Mutating a minibinder against a Dehalococcoidia nuclease family protein

The target, a bifunctional nuclease family protein from a Dehalococcoidia bacterium, or possibly one domain of it: MVEMVVEGVGTTLEGTGYVVTLREKGGHARFPIAVGFAEARAIKTALRRDPWPQPHDLILALLKNFDAVLTQVEIRTLAGGVCQAYLCIYWKGRWLEVGCRPSDGIALALRSGCPIMAAEDVLAKAGWVLSCIGSARPAPPADDESLALFREFINSLNLDEPDRPARP

The starting binder, 83 residues long: SPDEERRRRLLRQLLVVVEEDDDDPDNFTVQLFHPPVKSKKAAERLEELRMRIYNLIKEKGRKGALEDVEEVKKEAAEVPLNQ

Folding the sequences together gives this model.
């Protein structure tokens, strides 16, 4: 597990997709996560410490009222190269894990001040977008032949190879 | 041809992300996401490409730079990723 910081929220050049950038703390490796508008807004408002409440504030208030502590958020790769977040919660002397979208895990971590951790296999795929559970996907770069359809681009990846970089 | 297939894979794997300041759209950053590169020479070429994209957007705006950035991305397809 490697600690990450949220570097920022940006858009694709066309302005049609939203991307959250995570960076390895004390390093240079960057990991983009495609997200939707609402997810990007929830993360950006947390970064700016905007007082307008989001559903993530309610979740943390519930945890607090049940004496549950969010200790860290972990981003892991699932089978097929999809990434998911896990909320690591200490409650009544037990360690619990709750799966969620990476965008929600990030939004919660930013509001609670807990670390964001990434599995090393997530970082090994740095440099291109991994599919995330419940996240919007960015449009792929245009093929230089201009005949590639979005579906064809995604489905043209070799299924006999691991989808480690979503790009090969 | 293997070289052309490799270039097409690179083009499909490049992601250009722009982050603008909420108060000043002329204050922005550009990130270029690409597959891992092993060569310092390839990393320097990709950093030069990122700066060219930044300058195109600064000069022409995001919409005005779209076609020029596609030409820059085609040049990125010639960057050897495993060199």
């Amino acid at each position: 597990m490697v600690e990450m910081v949220v570097e920022g929220v940006g858009t694709t050049l066309e302005g049609t997709g939203y991307v959250v950038t995570l960076r390895e703390k004390g390093g240079h490796a960057r990991f983009p996560i495609a997200v939707g508008f609402a997810e990007a807004r929830a993360i950006k408002t947390a970064l700016r410490r905007d007082p307008w409440p989001q559903p993530h504030d309610l979740i943390l208030a519930l945890l607090k009222n049940f004496d549950a502590v969010l200790t860290q958020v972990e981003i892991r790769t699932l089978a097929g190269g999809v990434c998911q977040a896990y909320l690591c919660i200490y409650w009544k002397g037990r360690w619990l894990e709750v799966g969620c979208r990476p965008s929600d895990g990030i939004a919660l971590a930013l509001r609670s001040g807990c670390p964001i951790m990434a599995a090393e296999d997530v970082l090994a795929k740095a440099g291109w977008v991994l599919s995330c559970i419940g996240s919007a996907r960015p449009a792929p770069p245009a093929d230089d032949e201009s005949l590639a359809l979005f579906r064809e681009f995604i489905n043209s990846l070799n299924l006999d190879e691991p989808d480690r970089p979503a790009r090969p | 041809s293997p070289d052309e297939e490799r270039r097409r894979r690179l083009l499909r794997q490049l992601l250009v992300v722009v982050e603008e300041d909420d108060d000043d759209p002329d204050n922005f950053t550009v990130q270029l996401f690409h597959p891992p590169v092993k060569s310092k020479k390839a990393a320097e070429r990709l950093e030069e490409l990122r700066m060219r994209i930044y300058n195109l957007i600064k000069e022409k705006g995001r919409k005005g730079a779209l076609e020029d950035v596609e030409e820059v991305k085609k040049e990125a397809a010639e960057v050897p990723l495993n060199q």

The site centres on the target strand from E7 to T12 and the following loop, which carries L13 and E14. The binder's first strand lies alongside, with V16 and V18 making backbone hydrogen bonds to target L13 and T11. Its second strand covers target T21 and P32, its third helix sits against the L13 loop, and its D22 forms salt bridges with target K44 and R48.

All structures and binding outcomes here are computed predictions rather than measurements, and only experiments could confirm them. Each candidate mutates the working design, the best binder so far, and is compared with it.

1. Mutating E to A at position 67 and V to A at position 69, both in the third helix, is expected to help. Position 67 has no lasting target contact either way, while A69 rests on target L13 as the valine did. Binder L15 gains contact with target P32, and binder E70 replaces R62 in packing against L13. The smaller side chain may let the helix settle more comfortably, though the two mutations are not separated here. Both enter the working design.

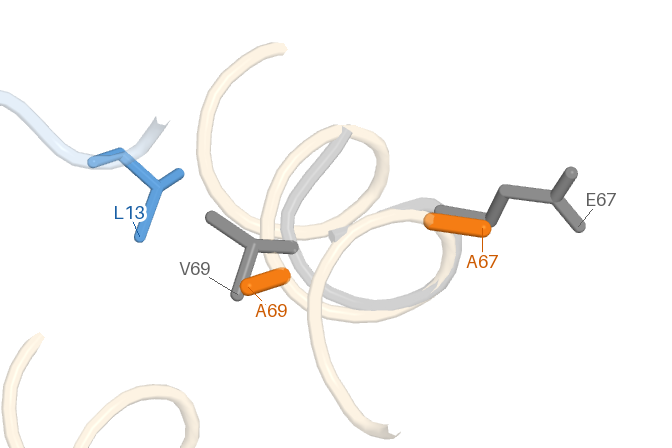
The mutations at binder positions 67 and 69 near target L13, with the old binder overlaid on the new pose, old side chains gray, new ones orange and target residues blue. Dashes in these pictures mark polar contacts in a single prediction; the text follows the consensus of the predictions, so the two can differ.

2. With E to I at position 70, the candidate ranks better. The glutamate, on the third helix, lay against target L13 with its negative charge close to target E14; isoleucine only grazes them. Binder K73 now forms a salt bridge with E14 and binder V18 reaches L13, while binder L66 loses contact with E14. Relief of charge repulsion is the likely benefit, since the isoleucine itself buries little. The mutation is kept.

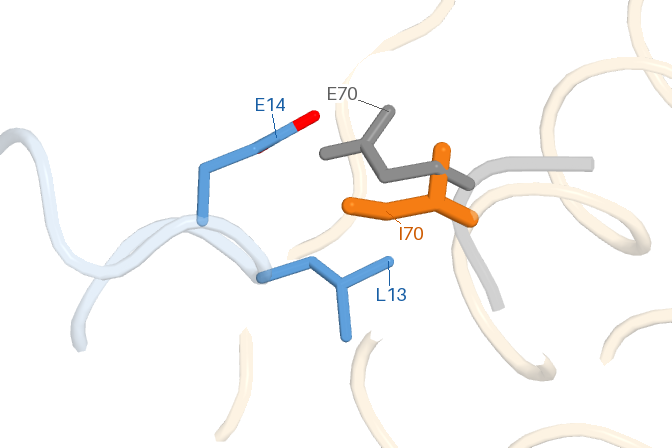
E to I at binder position 70, with target L13 and E14.

3. The combination of E to D at position 19, E to S at position 59 and P to L at position 80 is superior by the score. On the first strand, E19 lay over target G8 and V9; the shorter aspartate hydrogen-bonds to the V9 backbone and packs against V9 and G10. Positions 59 and 80, in the second and third helices, stay clear of the target. As the pose shifts, binder L15 gains target V19, while binder V18, Q31 and P35 lose interactions with target L13, T21 and F150, respectively. The new hydrogen bond is a plausible contributor, but effects on the binder's own fold could matter too. All three are carried forward.

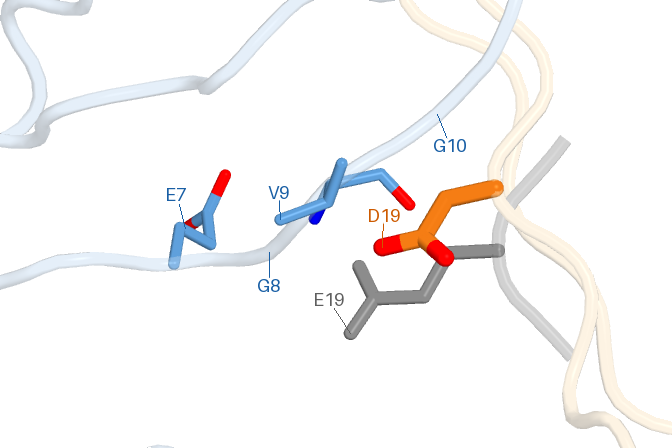
E to D at binder position 19, with target E7 through G10.

4. Changing D to Y at position 22, H to W at position 34 and R to T at position 62 is expected to hurt badly. Tyrosine gives up the loop's salt bridges to target K44 and R48, and threonine loses the arginine's hydrogen bonds from the third helix to target T11 and the T12 backbone. The tryptophan, in a previously unengaged loop position, merely brushes target W128. In the shifted pose binder D19 pairs with K44, but binder F33 leaves target T21. Losing both polar anchors probably outweighs the gains, and the candidate is dropped.

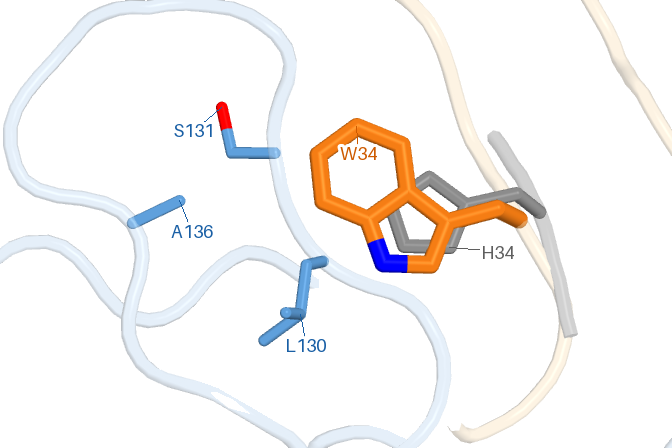
H to W at binder position 34, with target L130, S131 and A136 and the old binder overlaid on the new pose.

5. A candidate with Q to G at position 31, F to W at position 33 and H to F at position 34 ranks worse. On the second strand, position 31 exchanges glancing contacts with target E7 and R30 for others with L130 and C132. W33 retains the phenylalanine's contacts with target T21, R30 and P32 and adds F31 and V129, while F34 reaches target W128 and L130. However, the binder moves, and its L15 comes off target V19 and P32. The extra aromatic bulk may displace useful packing, and glycine may weaken the strand. None is retained.

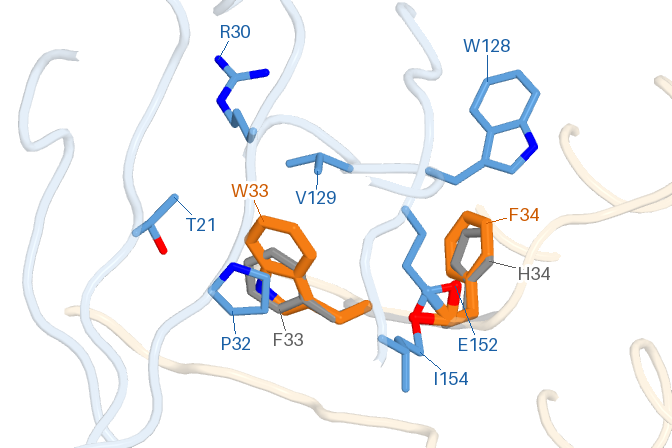
F to W at binder position 33 and H to F at position 34, with target residues including T21, R30, P32 and W128 and the old binder overlaid on the new pose.

6. Mutating V to Y at position 17 and I to V at position 57 gives a far inferior score. V17, on the first strand, fitted against target G10 and V19, whereas I57, in the second helix, hardly reached target L13. The candidate cannot be placed reliably, so its new contacts are unknown. A tyrosine ring may be too large between the strands, although it is not tested alone. The working design stands.

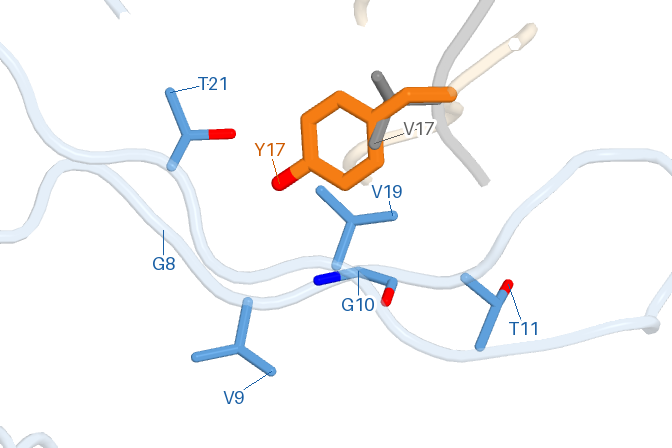
V to Y at binder position 17, with target G8 through T11, V19 and T21.

7. Together, D to W at position 19, E to N at position 47 and K to Y at position 73 are expected to hurt. Tryptophan spreads over target E7, G8, G10 and T21 but loses the hydrogen bond to V9. Tyrosine trades the salt bridge with target E14 for packing on F150 and F153, and position 47, in the second helix, remains out of contact. The shifted binder reaches target L157 with L11 and R12, while its L15 leaves target V19 and its A69 leaves target L13. The added surface apparently fails to repay these losses, so the mutations are discarded.

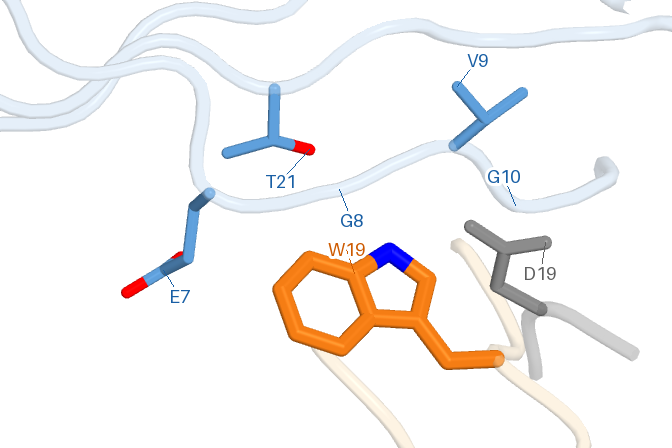
D to W at binder position 19, with target E7 through G10 and T21.

8. Reverting A to V at position 69 ranks far worse. Both side chains pack against target L13, but with valine the pose shifts: binder L15 loses target V19 and the salt bridge from binder K73 to target E14 breaks, although binder P36 gains target W128. This single mutation shows that alanine is preferred in the present background, perhaps because a branched side chain crowds L13 and suits a helix less well. Alanine stays.

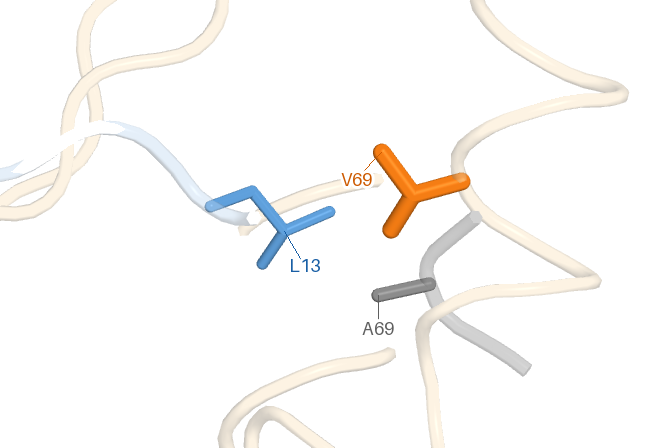
A to V at binder position 69, with target L13.

9. Q to H at position 31 leaves the score about level. The glutamine skimmed target E7 and R30, while histidine packs on target T21. With a shift in pose, binder D19 also gains target G8 and binder P36 gains W128. These additions bring no clear predicted benefit, and glutamine remains.

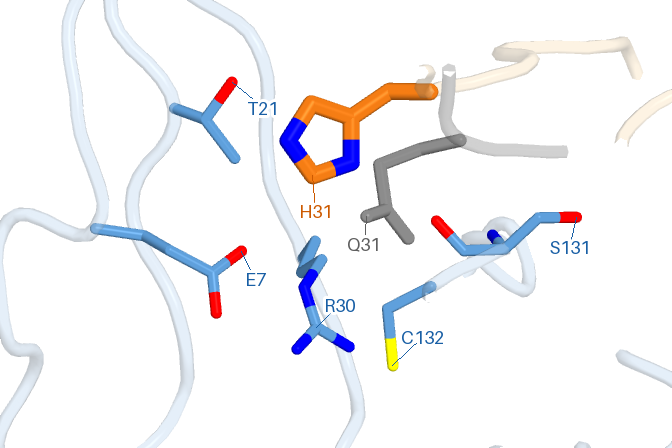
Q to H at binder position 31, with target E7, T21, R30, S131 and C132.

10. Shortening I to V at position 70 is expected to make little difference. Valine keeps a marginal contact with target L13 and no longer reaches E14. That fits the idea that removing the negative charge matters more here than the exact size of its replacement. The working design keeps isoleucine.

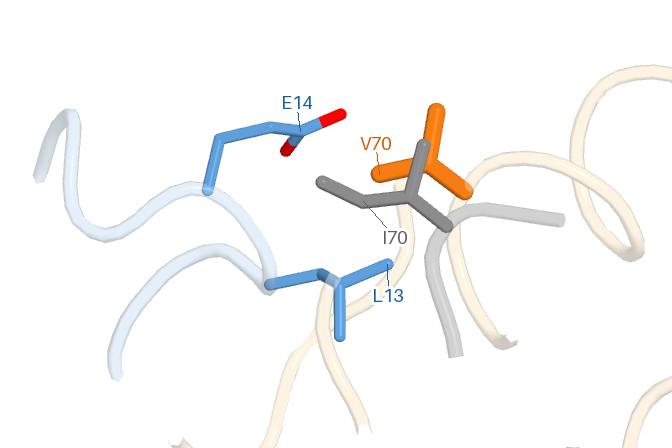
I to V at binder position 70, with target L13 and E14.

11. The pair of L to F at position 15 and L to F at position 32 is inferior by the score. L15, on the first strand, nestled against target V19, P32 and W128; phenylalanine meets target F150 instead. Position 32, on the second strand, makes no lasting contact in either form. In the altered pose, binder D19 and E20 take over target K44 from D22, binder P36 gains target W128, and binder F33 loses target T21 and R30. The ring may fit the leucine's niche poorly, though F32 could also disturb the fold. Both leucines stay.

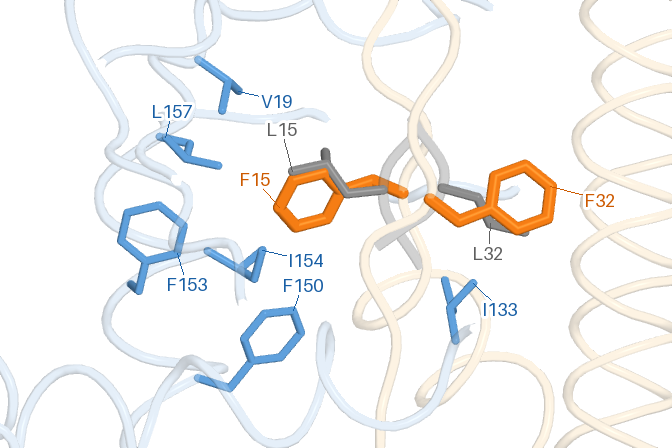
L to F at binder positions 15 and 32, with target residues including V19, F150 and F153 and the old binder overlaid on the new pose.

12. With R to N at position 12, the ranking is essentially unchanged. Neither side chain holds a contact with the target from this spot in the first helix, so the positive charge seems dispensable. The mutation is not adopted.

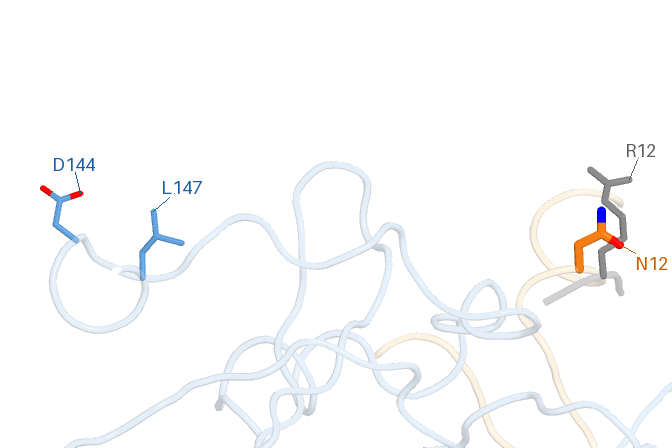
R to N at binder position 12, with target D144 and L147.

13. Introducing R to W at position 12, V to Q at position 16 and L to G at position 66 ranks worse. W12 gains packing and a backbone hydrogen bond with target R137, and Q16 preserves the valine's backbone pairing and packing with target L13. G66 loses the leucine's contact with L13, although binder I57 and R62 move against it as the pose shifts. Glycine in the third helix is a reasonable suspect, since it removes hydrophobic cover and favors helices poorly. The set is rejected.

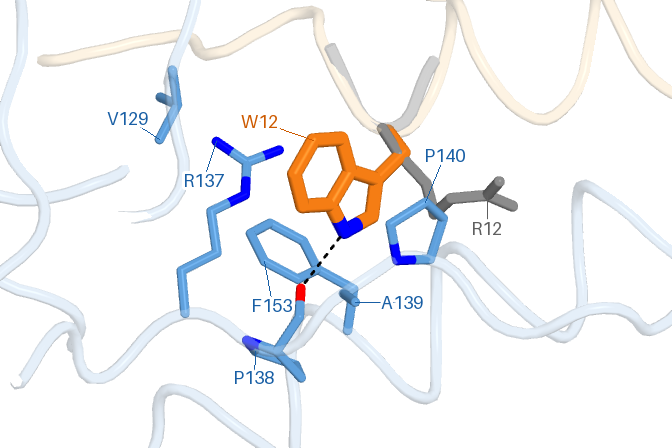
R to W at binder position 12, with target residues including R137 through P140 and the old binder overlaid on the new pose.

14. V to I at position 18 with D to E at position 19 ranks about the same. Isoleucine keeps the backbone hydrogen bond to target T11 and adds packing on L13. Glutamate lies on target G8 and V9 without the aspartate's hydrogen bond, and binder L15 gains target L130 in the shifted pose. The effects may cancel, or that hydrogen bond may be worth little. The working design is unchanged.

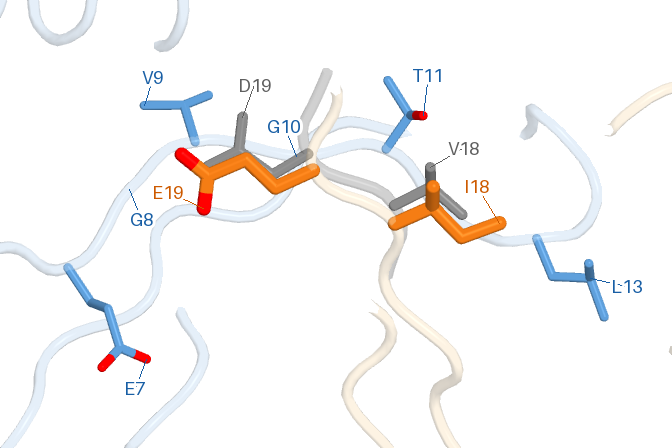
V to I at binder position 18 and D to E at position 19, with target E7 through T11 and L13.

15. Mutating V to L at position 16, H to W at position 34 and E to L at position 47 is expected to hurt substantially. L16 retains the backbone bond and packing with target L13. Previously unengaged, position 34 now pairs with the target W128 backbone and packs on L130, and position 47 grazes target F150 and I154. The pose shifts, with binder Q31 hydrogen-bonding to target E7 and T21 while binder F33 loses T21. These contacts do not readily explain so large a drop. None of the mutations is kept.

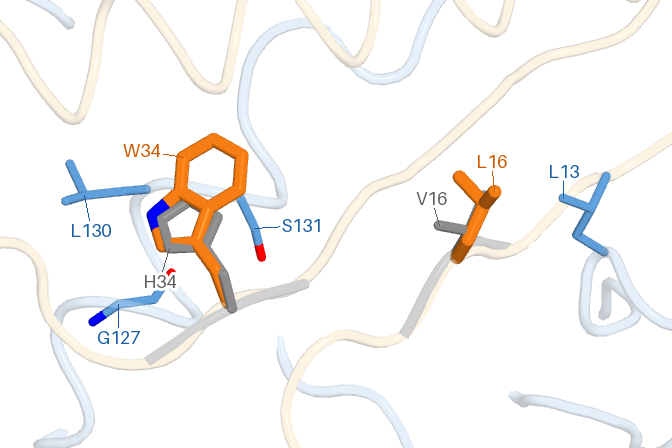
V to L at binder position 16 and H to W at position 34, with target L13, G127, L130 and S131 and the old binder overlaid on the new pose.

16. R to Q at position 12 is neutral by the score. Like arginine and asparagine, glutamine has no persistent target contact, suggesting that this position tolerates various polar residues. Arginine is retained.

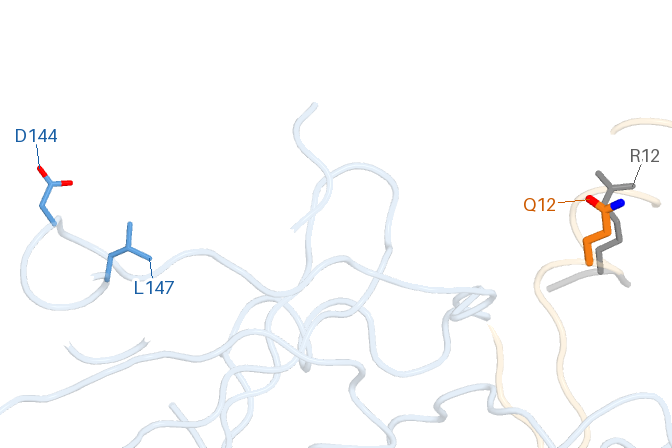
R to Q at binder position 12, with target D144 and L147.

The best design overall is candidate 3, carrying D19, S59, A67, A69, I70 and L80. It ranks far better than the start, and its interface is predicted with confidence.

Its sequence: SPDEERRRRLLRQLLVVVDEDDDDPDNFTVQLFHPPVKSKKAAERLEELRMRIYNLIKSKGRKGALADAIEVKKEAAEVLLNQ

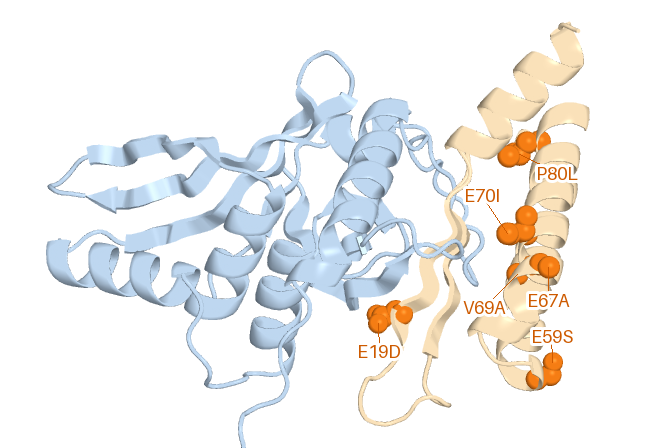
The final complex, with the target pale blue, the binder pale orange and side chains that differ from the start shown as orange spheres.

The predictions favor a binder that pairs its backbone with target T11 and L13 through positions 18 and 16, flanked by modest hydrophobic side chains: L15 against target V19, P32 and W128, and V17 against target G10 and V19. Binder F33 covers target T21, R30 and P32. Around target L13, they favor leucine at binder position 66 and a small alanine at 69. Near target E14, they favor an uncharged residue at 70, with lysine at 73 supplying the opposite charge. The best model also has an acid at 19 along target V9, D22 facing target K44 and R48, and R62 bonding to target T11 and T12.

The clearest things to avoid are glutamate at 70 and valine at 69. Candidates that remove the polar anchors, add glycine at 31 or 66, or put larger aromatics at 15, 17, 19, 33 or 34 also rank worse, though always with other mutations present. Reaching more of the target's surface brings no predicted advantage in these candidates when it unsettles the central fit.